Designing a minibinder against ribosomal protein S23

A tyrosine stands out on the helical face of this target, an aromatic ring among many arginines and lysines. The protein is 30S ribosomal protein S23 from Bacteroidota, or possibly one domain of it.

Target sequence: MFLNLKHKSLDVYLVIRELVKETYKVNILLPVEERFNMIQQIRRAAISVKLNLAEGSTRKSEAERRRFYEISRGSEVEIDAALESAVDLNYFVIEDLNHIGVLLNRCFAMISKMIEK

The 77-residue starting binder meets it with its second and third helices: MSKEEKETLKLLKKLAKKIDEAEEYGLVDDPDVEDEVIDLFDDAYSAVARLPEEIADKLYEVVEDLLDKYVELRKSR

Predicted starting complex, target first:
């Protein structure tokens, strides 16, 4: 039933799994007023990071792989920007975001290396 | 089993059914179906995140497996 996809063995995939989990944990702390706004944007972006990485990893064309990896990386920037806004609005102090920040940086660096190949 | 855990399992079953239906009817690429599936993933991840860590870790694996299935269906369309 469960597919043994090539992307599951990539180091970046393991970090992205943790990033998605951490994103949803952090989102619990956001006020309910943001449910259809900031919370939705962050959730959709987190899923997009994972979906686009996985989709790119199965493409045979180097150009298509790079395109999907760039979309995945762009979704990480979207998460980062939304969390920065959340700090600006006093929903978080920056220390609340230490762990997700480490994961974002690692994912961004790893995906960037995959794009440069 | 807690009430929250039972409700989360209901969400996971609903998500799995929606993915299976999208595959069965050839609607994996339909924008309205995609939005609904992603909303269900969102609800599932959120519900799992609220559970005690030991239970949450197990159910994250189920959500991850459903996402991997959905990703594979999109590629093979």
């Amino acid at each position: 039933m469960f597919l043994n996809l090539k992307h599951k063995s990539l180091d970046v995939y393991l970090v992205i799994r943790e990033l998605v989990k951490e994103t949803y944990k952090v989102n619990i702390l956001l006020p309910v007023e943001e449910r259809f706004n900031m919370i939705q944007q962050i959730r959709r972006a987190a899923i997009s990071v994972k979906l686009n990485l996985a989709e790119g990893s199965t493409r045979k064309s180097e150009a298509e792989r790079r395109r999907f990896y760039e979309i995945s990386r762009g979704s990480e920037v979207e998460i980062d920007a939304a969390l920065e806004s959340a700090v600006d609005l006093n929903y978080f102090v920056i220390e609340d975001l230490n762990h997700i920040g480490v994961l974002l940086n690692r994912c961004f660096a790893m995906i960037s290396k995959m794009i440069e190949k | 089993m807690s009430k929250e855990e039972k409700e989360t399992l209901k969400l996971l079953k609903k998500l799995a059914k929606k993915i299976d239906e999208a595959e069965e009817y050839g609607l994996v690429d339909d924008p309205d179906v995609e939005d609904e599936v992603i909303d269900l993933f969102d609800d599932a991840y959120s519900a799992v995140a609220r559970l005690p860590e030991e239970i949450a870790d197990k159910l994250y694996e189920v959500v991850e497996d459903l996402l991997d299935k959905y990703v594979e269906l999109r590629k093979s369309r």

Every structure here, and every verdict on whether binding rises, falls or holds, is computed rather than measured. Each design mutates the best binder so far, called the parent, and replaces it only by improving on it.

Does binding go up, go down or stay flat after Asp65Trp? The prediction is flat. Neither side chain at this third-helix position touches the target steadily, so the large ring seems to have nothing to offer. Binder Ala49 loses its contact with target Ile28 at no evident cost.

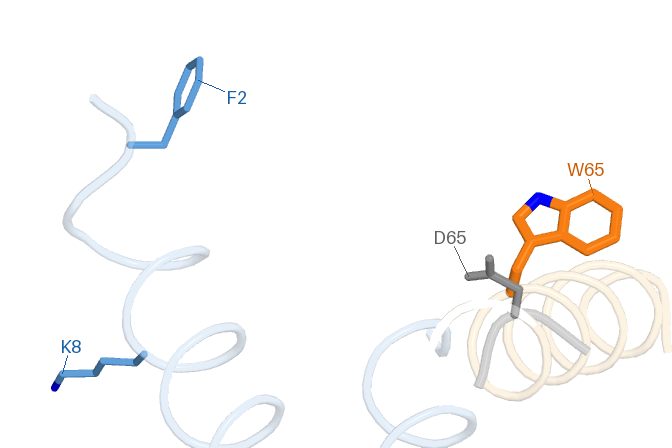
Asp65Trp near target Phe2 and Lys8, with the old side chain gray, the new one orange and target residues blue. Throughout, dashed lines are the polar contacts of just the one model drawn; the text follows the consensus of the predictions, so the two can differ.

Does the Glu61Ala variant bind more tightly than the parent? No, predicted binding is essentially unchanged. Glu61, on the third helix, forms a salt bridge with target Arg17, which alanine only grazes. That bridge appears dispensable, perhaps because water competes well for exposed charges.

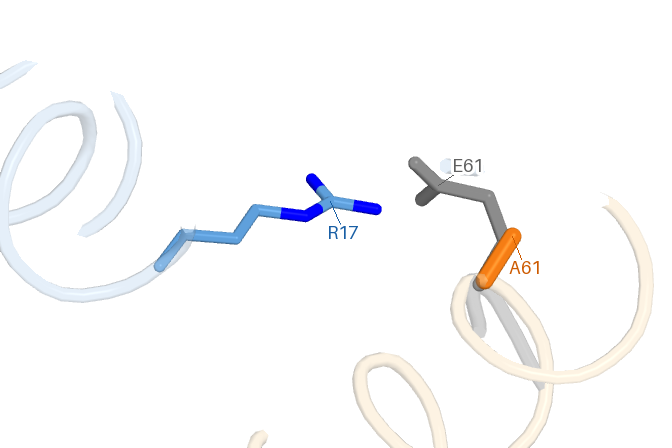
Glu61Ala beside target Arg17.

How does Tyr45Arg change binding? It erodes predicted binding. Tyr45, on the second helix, rests against target Val20 and Tyr24, whereas the arginine variant cannot be placed reliably. Trading a ring for a positive charge probably suits neither this hydrophobic patch nor its basic surroundings.

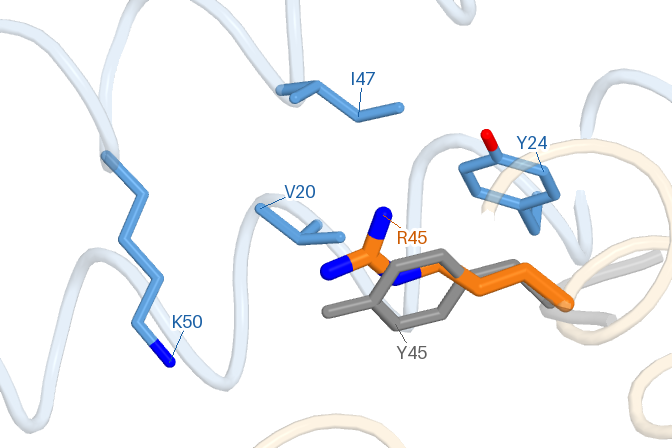
Tyr45Arg among target Val20, Tyr24, Ile47 and Lys50.

Is Asp42Ile with Tyr60Phe worth synthesizing for tighter binding? Likely so: predicted binding improves, and this design becomes the parent. On the second helix, Asp42 gives up a hydrogen bond to target Tyr24 and a salt bridge to target Arg43, and isoleucine lies along the target's Arg43 and Arg44 instead. On the third helix, Phe60 keeps the tyrosine's contact with target Lys21, while binder Arg77 gains a bridge to target Glu55. The hydrocarbon stems of arginine and lysine can welcome nonpolar partners, though neither mutation can be credited alone.

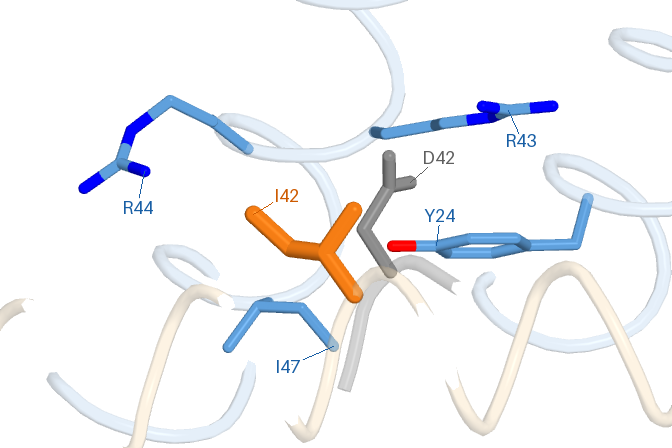
Asp42Ile with target Tyr24, Arg43, Arg44 and Ile47.

Would ordering Asp57Phe give me a better binder? No, it is predicted to be far worse. Asp57, on the third helix, pairs with target Lys21, and with phenylalanine there the binding mode becomes uncertain. The lost charge, the added bulk or both may be responsible.

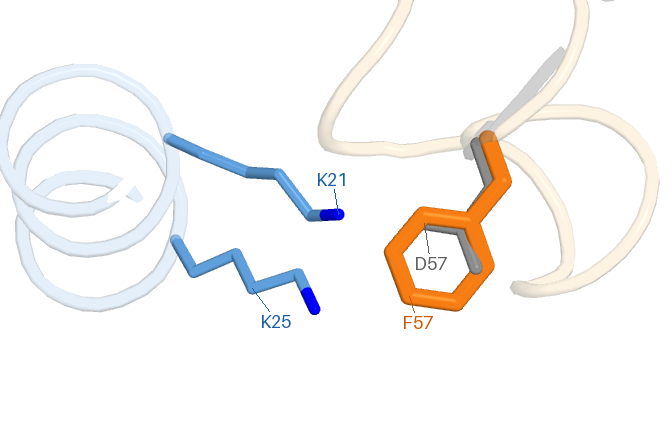
Asp57Phe, laid onto the parent's pose, near target Lys21 and Lys25.

I need a binder at least as good as the parent. Does Ala49Lys with Leu67Ser clear that bar? No, it falls far short in the prediction. Ala49 nestles against target Tyr24 and Ile28, and Leu67 leans on target Lys50; the variant has no dependable placement. Lysine may crowd the first spot, and serine may leave the second underfilled.

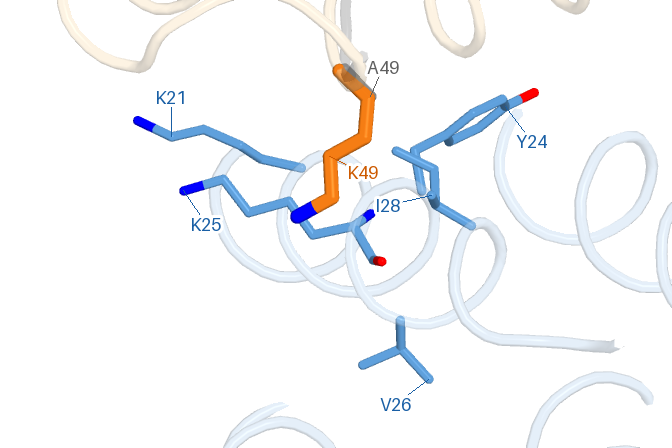
Ala49Lys, laid onto the parent's pose, near target Tyr24, Lys25 and Ile28.

Up, down or flat after Asp57Lys with Lys75Glu? Sharply down, by prediction. The parent has Asp57 paired with target Lys21 and Lys75 against target Thr58, but the variant's contacts cannot be trusted. Lysine facing lysine should repel, and both substitutions of Asp57 fit a need for the acid, although Lys75Glu may share the blame.

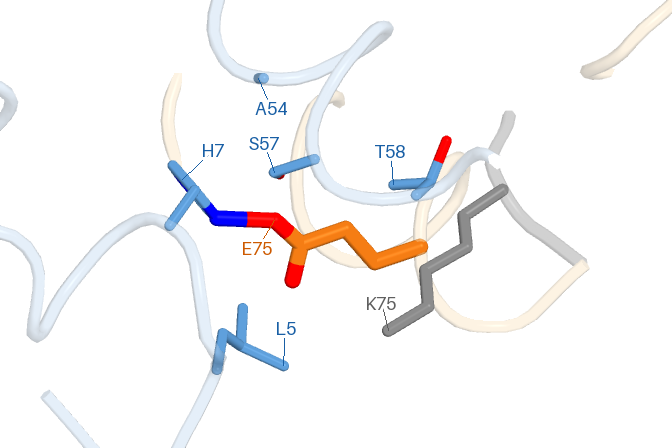
Lys75Glu near target Ala54, Ser57 and Thr58.

Does Ile38Val with Ser46Phe bind more tightly than the parent? No, modelled binding is weaker. On the second helix, Ile38 touches target Leu51, while Ser46 meets target Tyr24 and hydrogen-bonds to target Arg43. The variant's position is unresolved. Valine has less reach and phenylalanine cannot make that hydrogen bond, so either could matter.

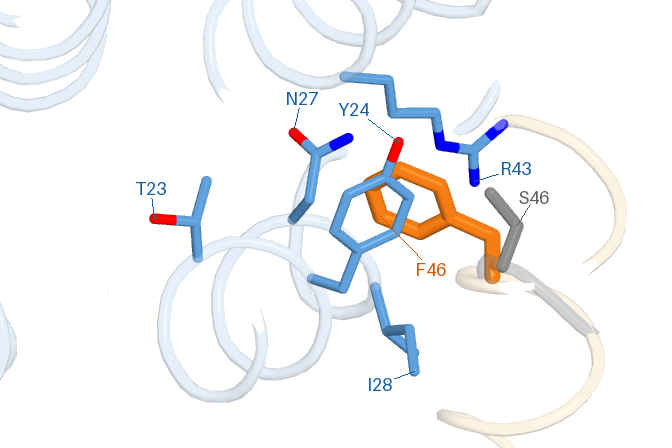
Ser46Phe, laid onto the parent's pose, near target Tyr24, Ile28 and Arg43.

What does Ser46Glu with Lys75Arg do to binding? It leaves computed binding as it is, so the parent stays. Glu46 remains against target Tyr24 and replaces the serine's hydrogen bond with a salt bridge to target Arg43. Arg75 touches target Thr58 as lysine does. Binder Asp43 also pairs with target Arg43, and binder Arg50 no longer sits close to that like charge, yet these attractive-looking changes bring no net gain.

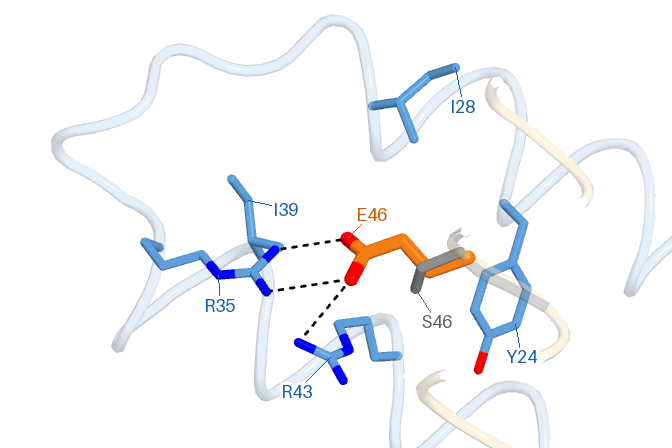
Ser46Glu with target Tyr24, Ile28 and Arg43.

Is Tyr45Val with Arg77His worth making? No, it is expected to bind far worse. In the parent, Tyr45 covers target Val20, Tyr24 and Ile47, and the terminal Arg77 bridges to target Glu55. The variant yields no trustworthy complex. Valine is probably too small for the patch, which would agree with Tyr45Arg in favoring the ring, but histidine's part cannot be separated.

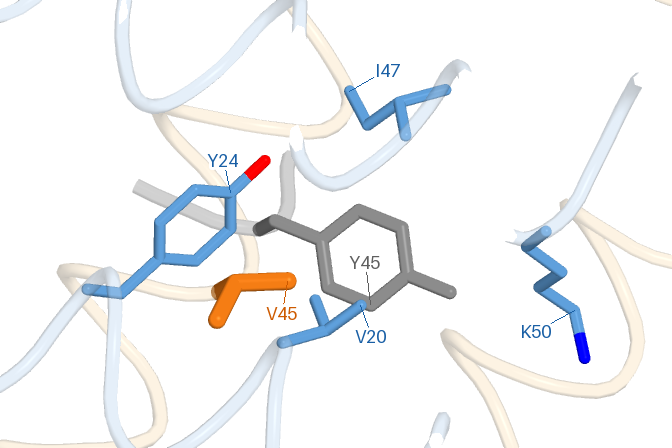
Tyr45Val among target Val20, Tyr24, Ile47 and Lys50.

Would ordering Glu61Asp with Leu67Met give me a better binder? Yes, according to the prediction, and both mutations carry forward. Asp61 preserves the bridge to target Arg17. Where Leu67 touches target Lys50, the flexible methionine also reaches target Ile47 and Leu51. Binder Asp68 loses a hydrogen bond to target Tyr13. The wider hydrophobic contact is a plausible cause, given the indifference to Glu61Ala, but it is not tested alone.

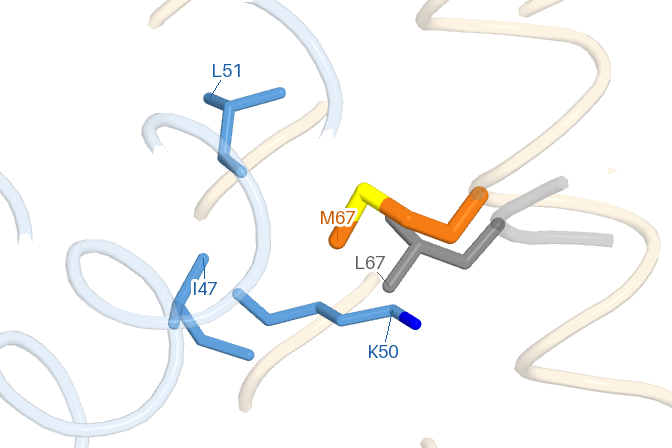
Leu67Met with target Ile47, Lys50 and Leu51.

Does Ser46Lys with Lys75Leu at least match the parent? No, its predicted binding is far weaker. Ser46 hydrogen-bonds to target Arg43 and Lys75 touches target Thr58, while the variant finds no convincing orientation. A lysine beside that arginine is probably unwelcome where glutamate is tolerated, though the leucine could contribute too.

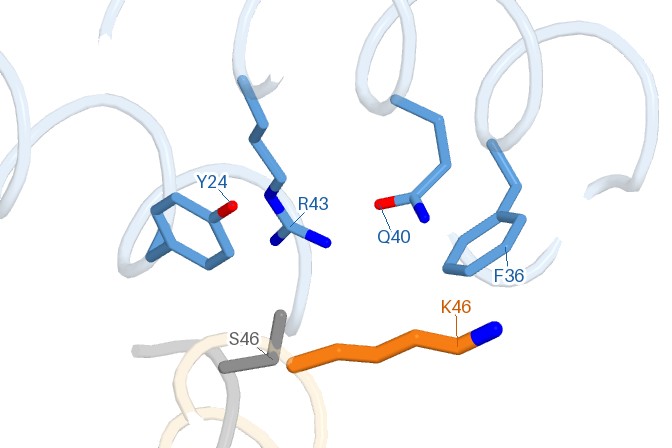
Ser46Lys near target Tyr24, Gln40 and Arg43.

Up, down or flat after Glu64Asp? Down, in the model. Glu64, on the third helix, bridges to target Lys50, and aspartate bridges to both that lysine and target Arg17. The local contacts therefore do not explain the decline. The loss of binder Arg77's bridge to target Glu55 may play a part, as may aspartate's weaker taste for helices.

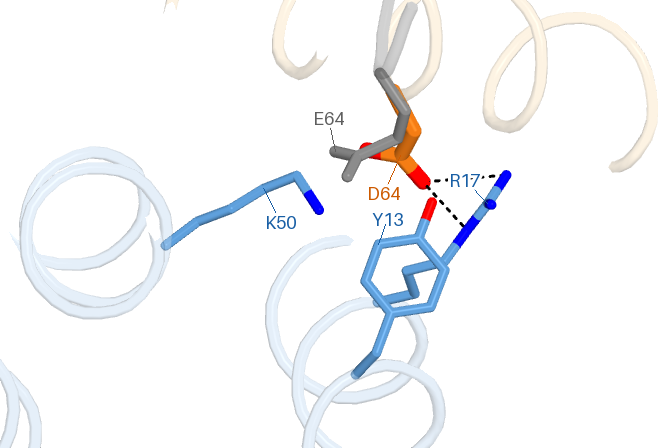
Glu64Asp with target Tyr13, Arg17 and Lys50.

Does Glu64Leu bind more tightly than the parent? No, computed binding is much weaker. Leucine cannot keep the bridge to target Lys50, and the arrangement of the complex becomes doubtful. Since leucine suits helices well, the missing negative charge is the likelier problem.

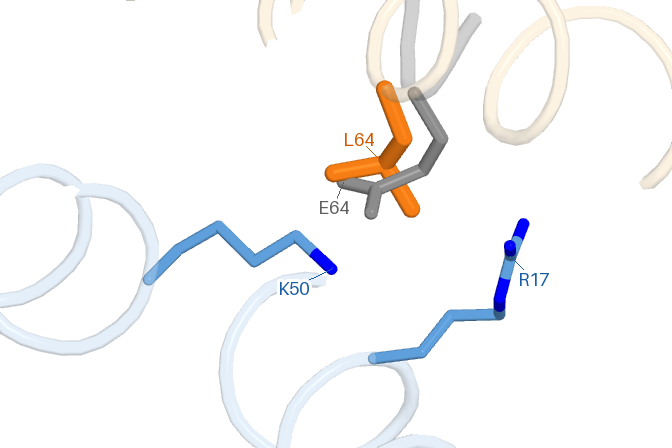
Glu64Leu, laid onto the parent's pose, near target Arg17 and Lys50.

How does Ile42Ala change binding? It boosts predicted binding and gives a new parent. Isoleucine touches target Arg43 and Arg44, and alanine keeps only the former. Meanwhile binder Ile38 reaches target Ile47, binder Ala49 regains target Ile28, and binder Asp43 pairs with target Arg43, although Ser46 loses its hydrogen bond and Met67 its contact with target Leu51. A small, helix-friendly residue may let the second helix settle more comfortably.

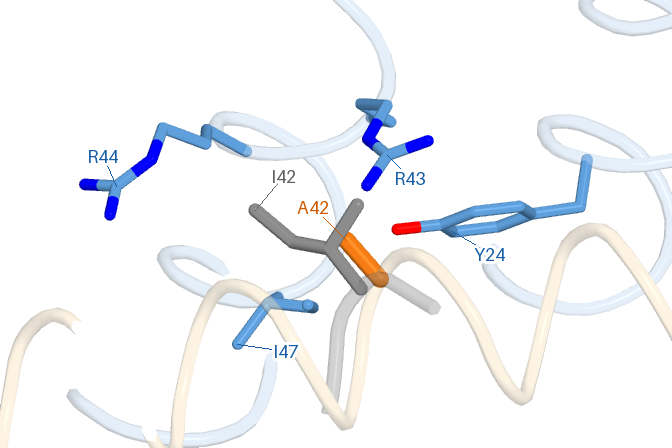
Ile42Ala with target Tyr24, Arg43, Arg44 and Ile47.

Is Phe41Leu with Phe60Lys worth synthesizing? No, the prediction is far worse. Phe41 only brushes target Ile47, whereas Phe60 lies across target Arg17, Val20 and Lys21. No reliable fit emerges for the variant. Lysine would put a positive charge between basic residues, though losing Phe41 might also disturb the binder's own fold.

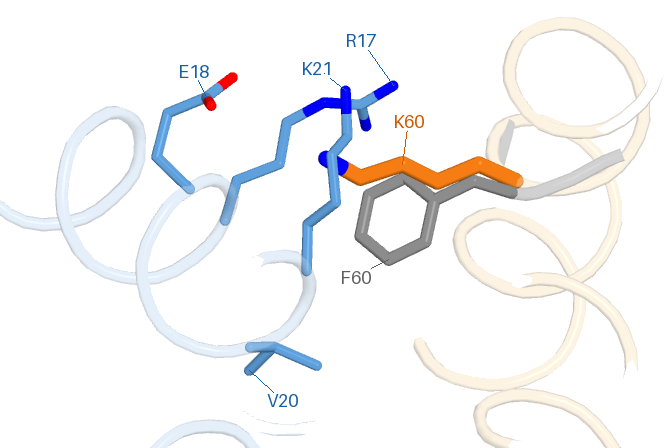
Phe60Lys, laid onto the parent's pose, near target Arg17, Val20 and Lys21.

Would ordering Asp68Gly give me a better binder? Yes, a better one by prediction, and it becomes the parent. Asp68, on the third helix, bridges to target Lys8, while glycine makes no lasting contact. Elsewhere binder Ile38 regains target Leu51 and binder Arg77 regains target Glu55, but Phe60 slips off target Val20. The interface may be reseating, yet the contacts offer no clear explanation, and glycine usually destabilizes helices.

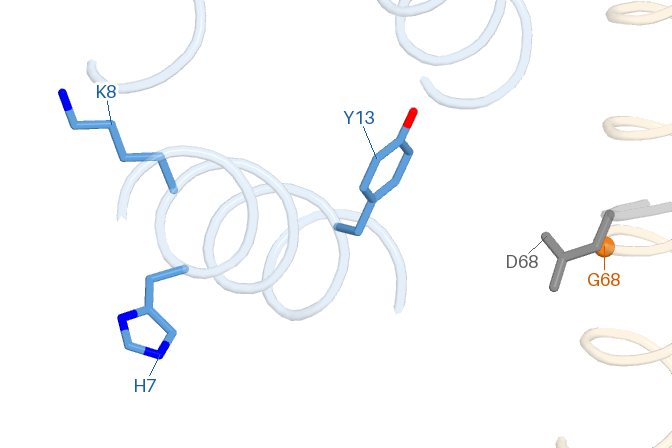
Asp68Gly near target His7, Lys8 and Tyr13.

Does Asp35Glu with Glu64Asn at least match the parent? No, it is predicted to fall far short. Asp35, on the second helix, bridges to target Arg44, but glutamate there holds no steady contact. Glu64 now bridges to target Arg17 and Lys50, whereas neutral asparagine merely touches the lysine. Binder Phe60 and Tyr70 also lose target Arg17 and Leu51, respectively. The result echoes Glu64Leu, although both mutations remove bridges.

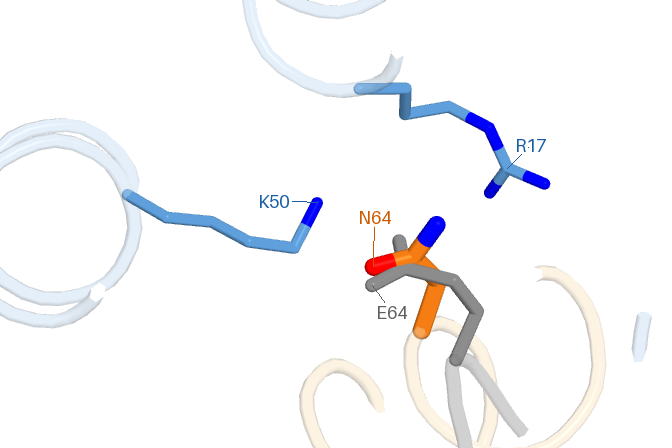
Glu64Asn with target Arg17 and Lys50.

Up, down or flat after Asp35Glu with Ala42Asp? Predicted binding goes down. This time Glu35 keeps the bridge to target Arg44. Ala42 rests against target Tyr24 and Arg43; aspartate hydrogen-bonds to the first and bridges to the second, while binder Asp43 loses its own bridge to that arginine. The neighboring acids may be competing, but Asp35Glu prevents a clean attribution.

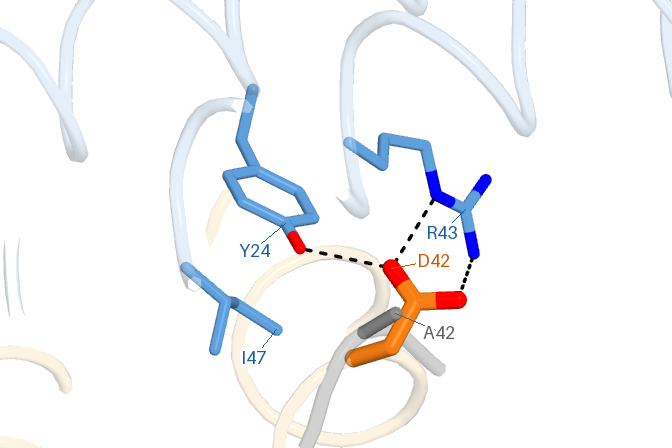
Ala42Asp with target Tyr24, Arg43 and Ile47.

The best design overall is the one that introduces Asp68Gly. Relative to the start it carries Asp42Ala, Tyr60Phe, Glu61Asp, Leu67Met and Asp68Gly, and it is predicted to bind far better, through a confidently modelled interface.

Final sequence: MSKEEKETLKLLKKLAKKIDEAEEYGLVDDPDVEDEVIDLFADAYSAVARLPEEIADKLFDVVEDLMGKYVELRKSR

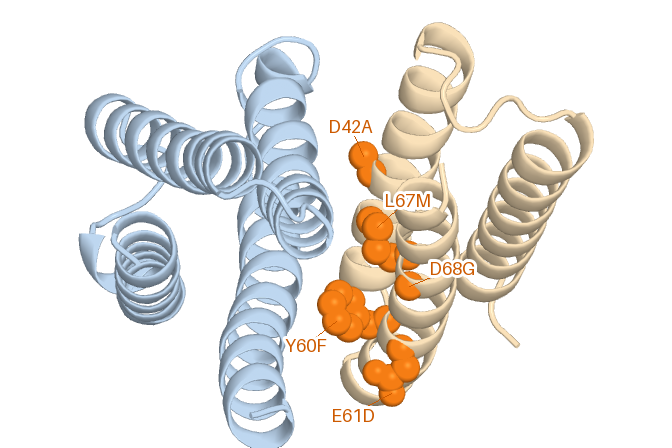
The final complex, with the target pale blue, the binder pale orange and side chains that differ from the start as orange spheres.

The predictions favor a nonpolar center edged with well-placed acids. In the center, binder Tyr45 covers target Val20, Tyr24 and Ile47, Phe60 lies along target Arg17 and Lys21, and Ile38 and Met67 meet around target Leu51. Alanine is the preferred residue among those tried at binder position 42, and Ala49 fits against target Tyr24 and Ile28. Support for positions 38, 49, 60 and 67 comes only from paired mutations.

Among the acids, the predictions favor Asp57 facing target Lys21 and Glu64 facing target Arg17 and Lys50, where even aspartate does less well. Binder Asp35 and Asp39 pair with target Arg44, and Arg74 and Arg77 with target Glu55, though none is tested alone. Binder positions 61 and 65 appear forgiving, and glycine beats aspartate at 68.

The modelled outcomes argue against removing the acids at 57 and 64, replacing the ring at 45, or bringing positive charges to binder positions 45, 46, 49, 57 or 60, although the lysines are all tested alongside other mutations. They also warn against adding salt bridges for their own sake: on this basic surface, an extra charge pair does not reliably improve predicted binding.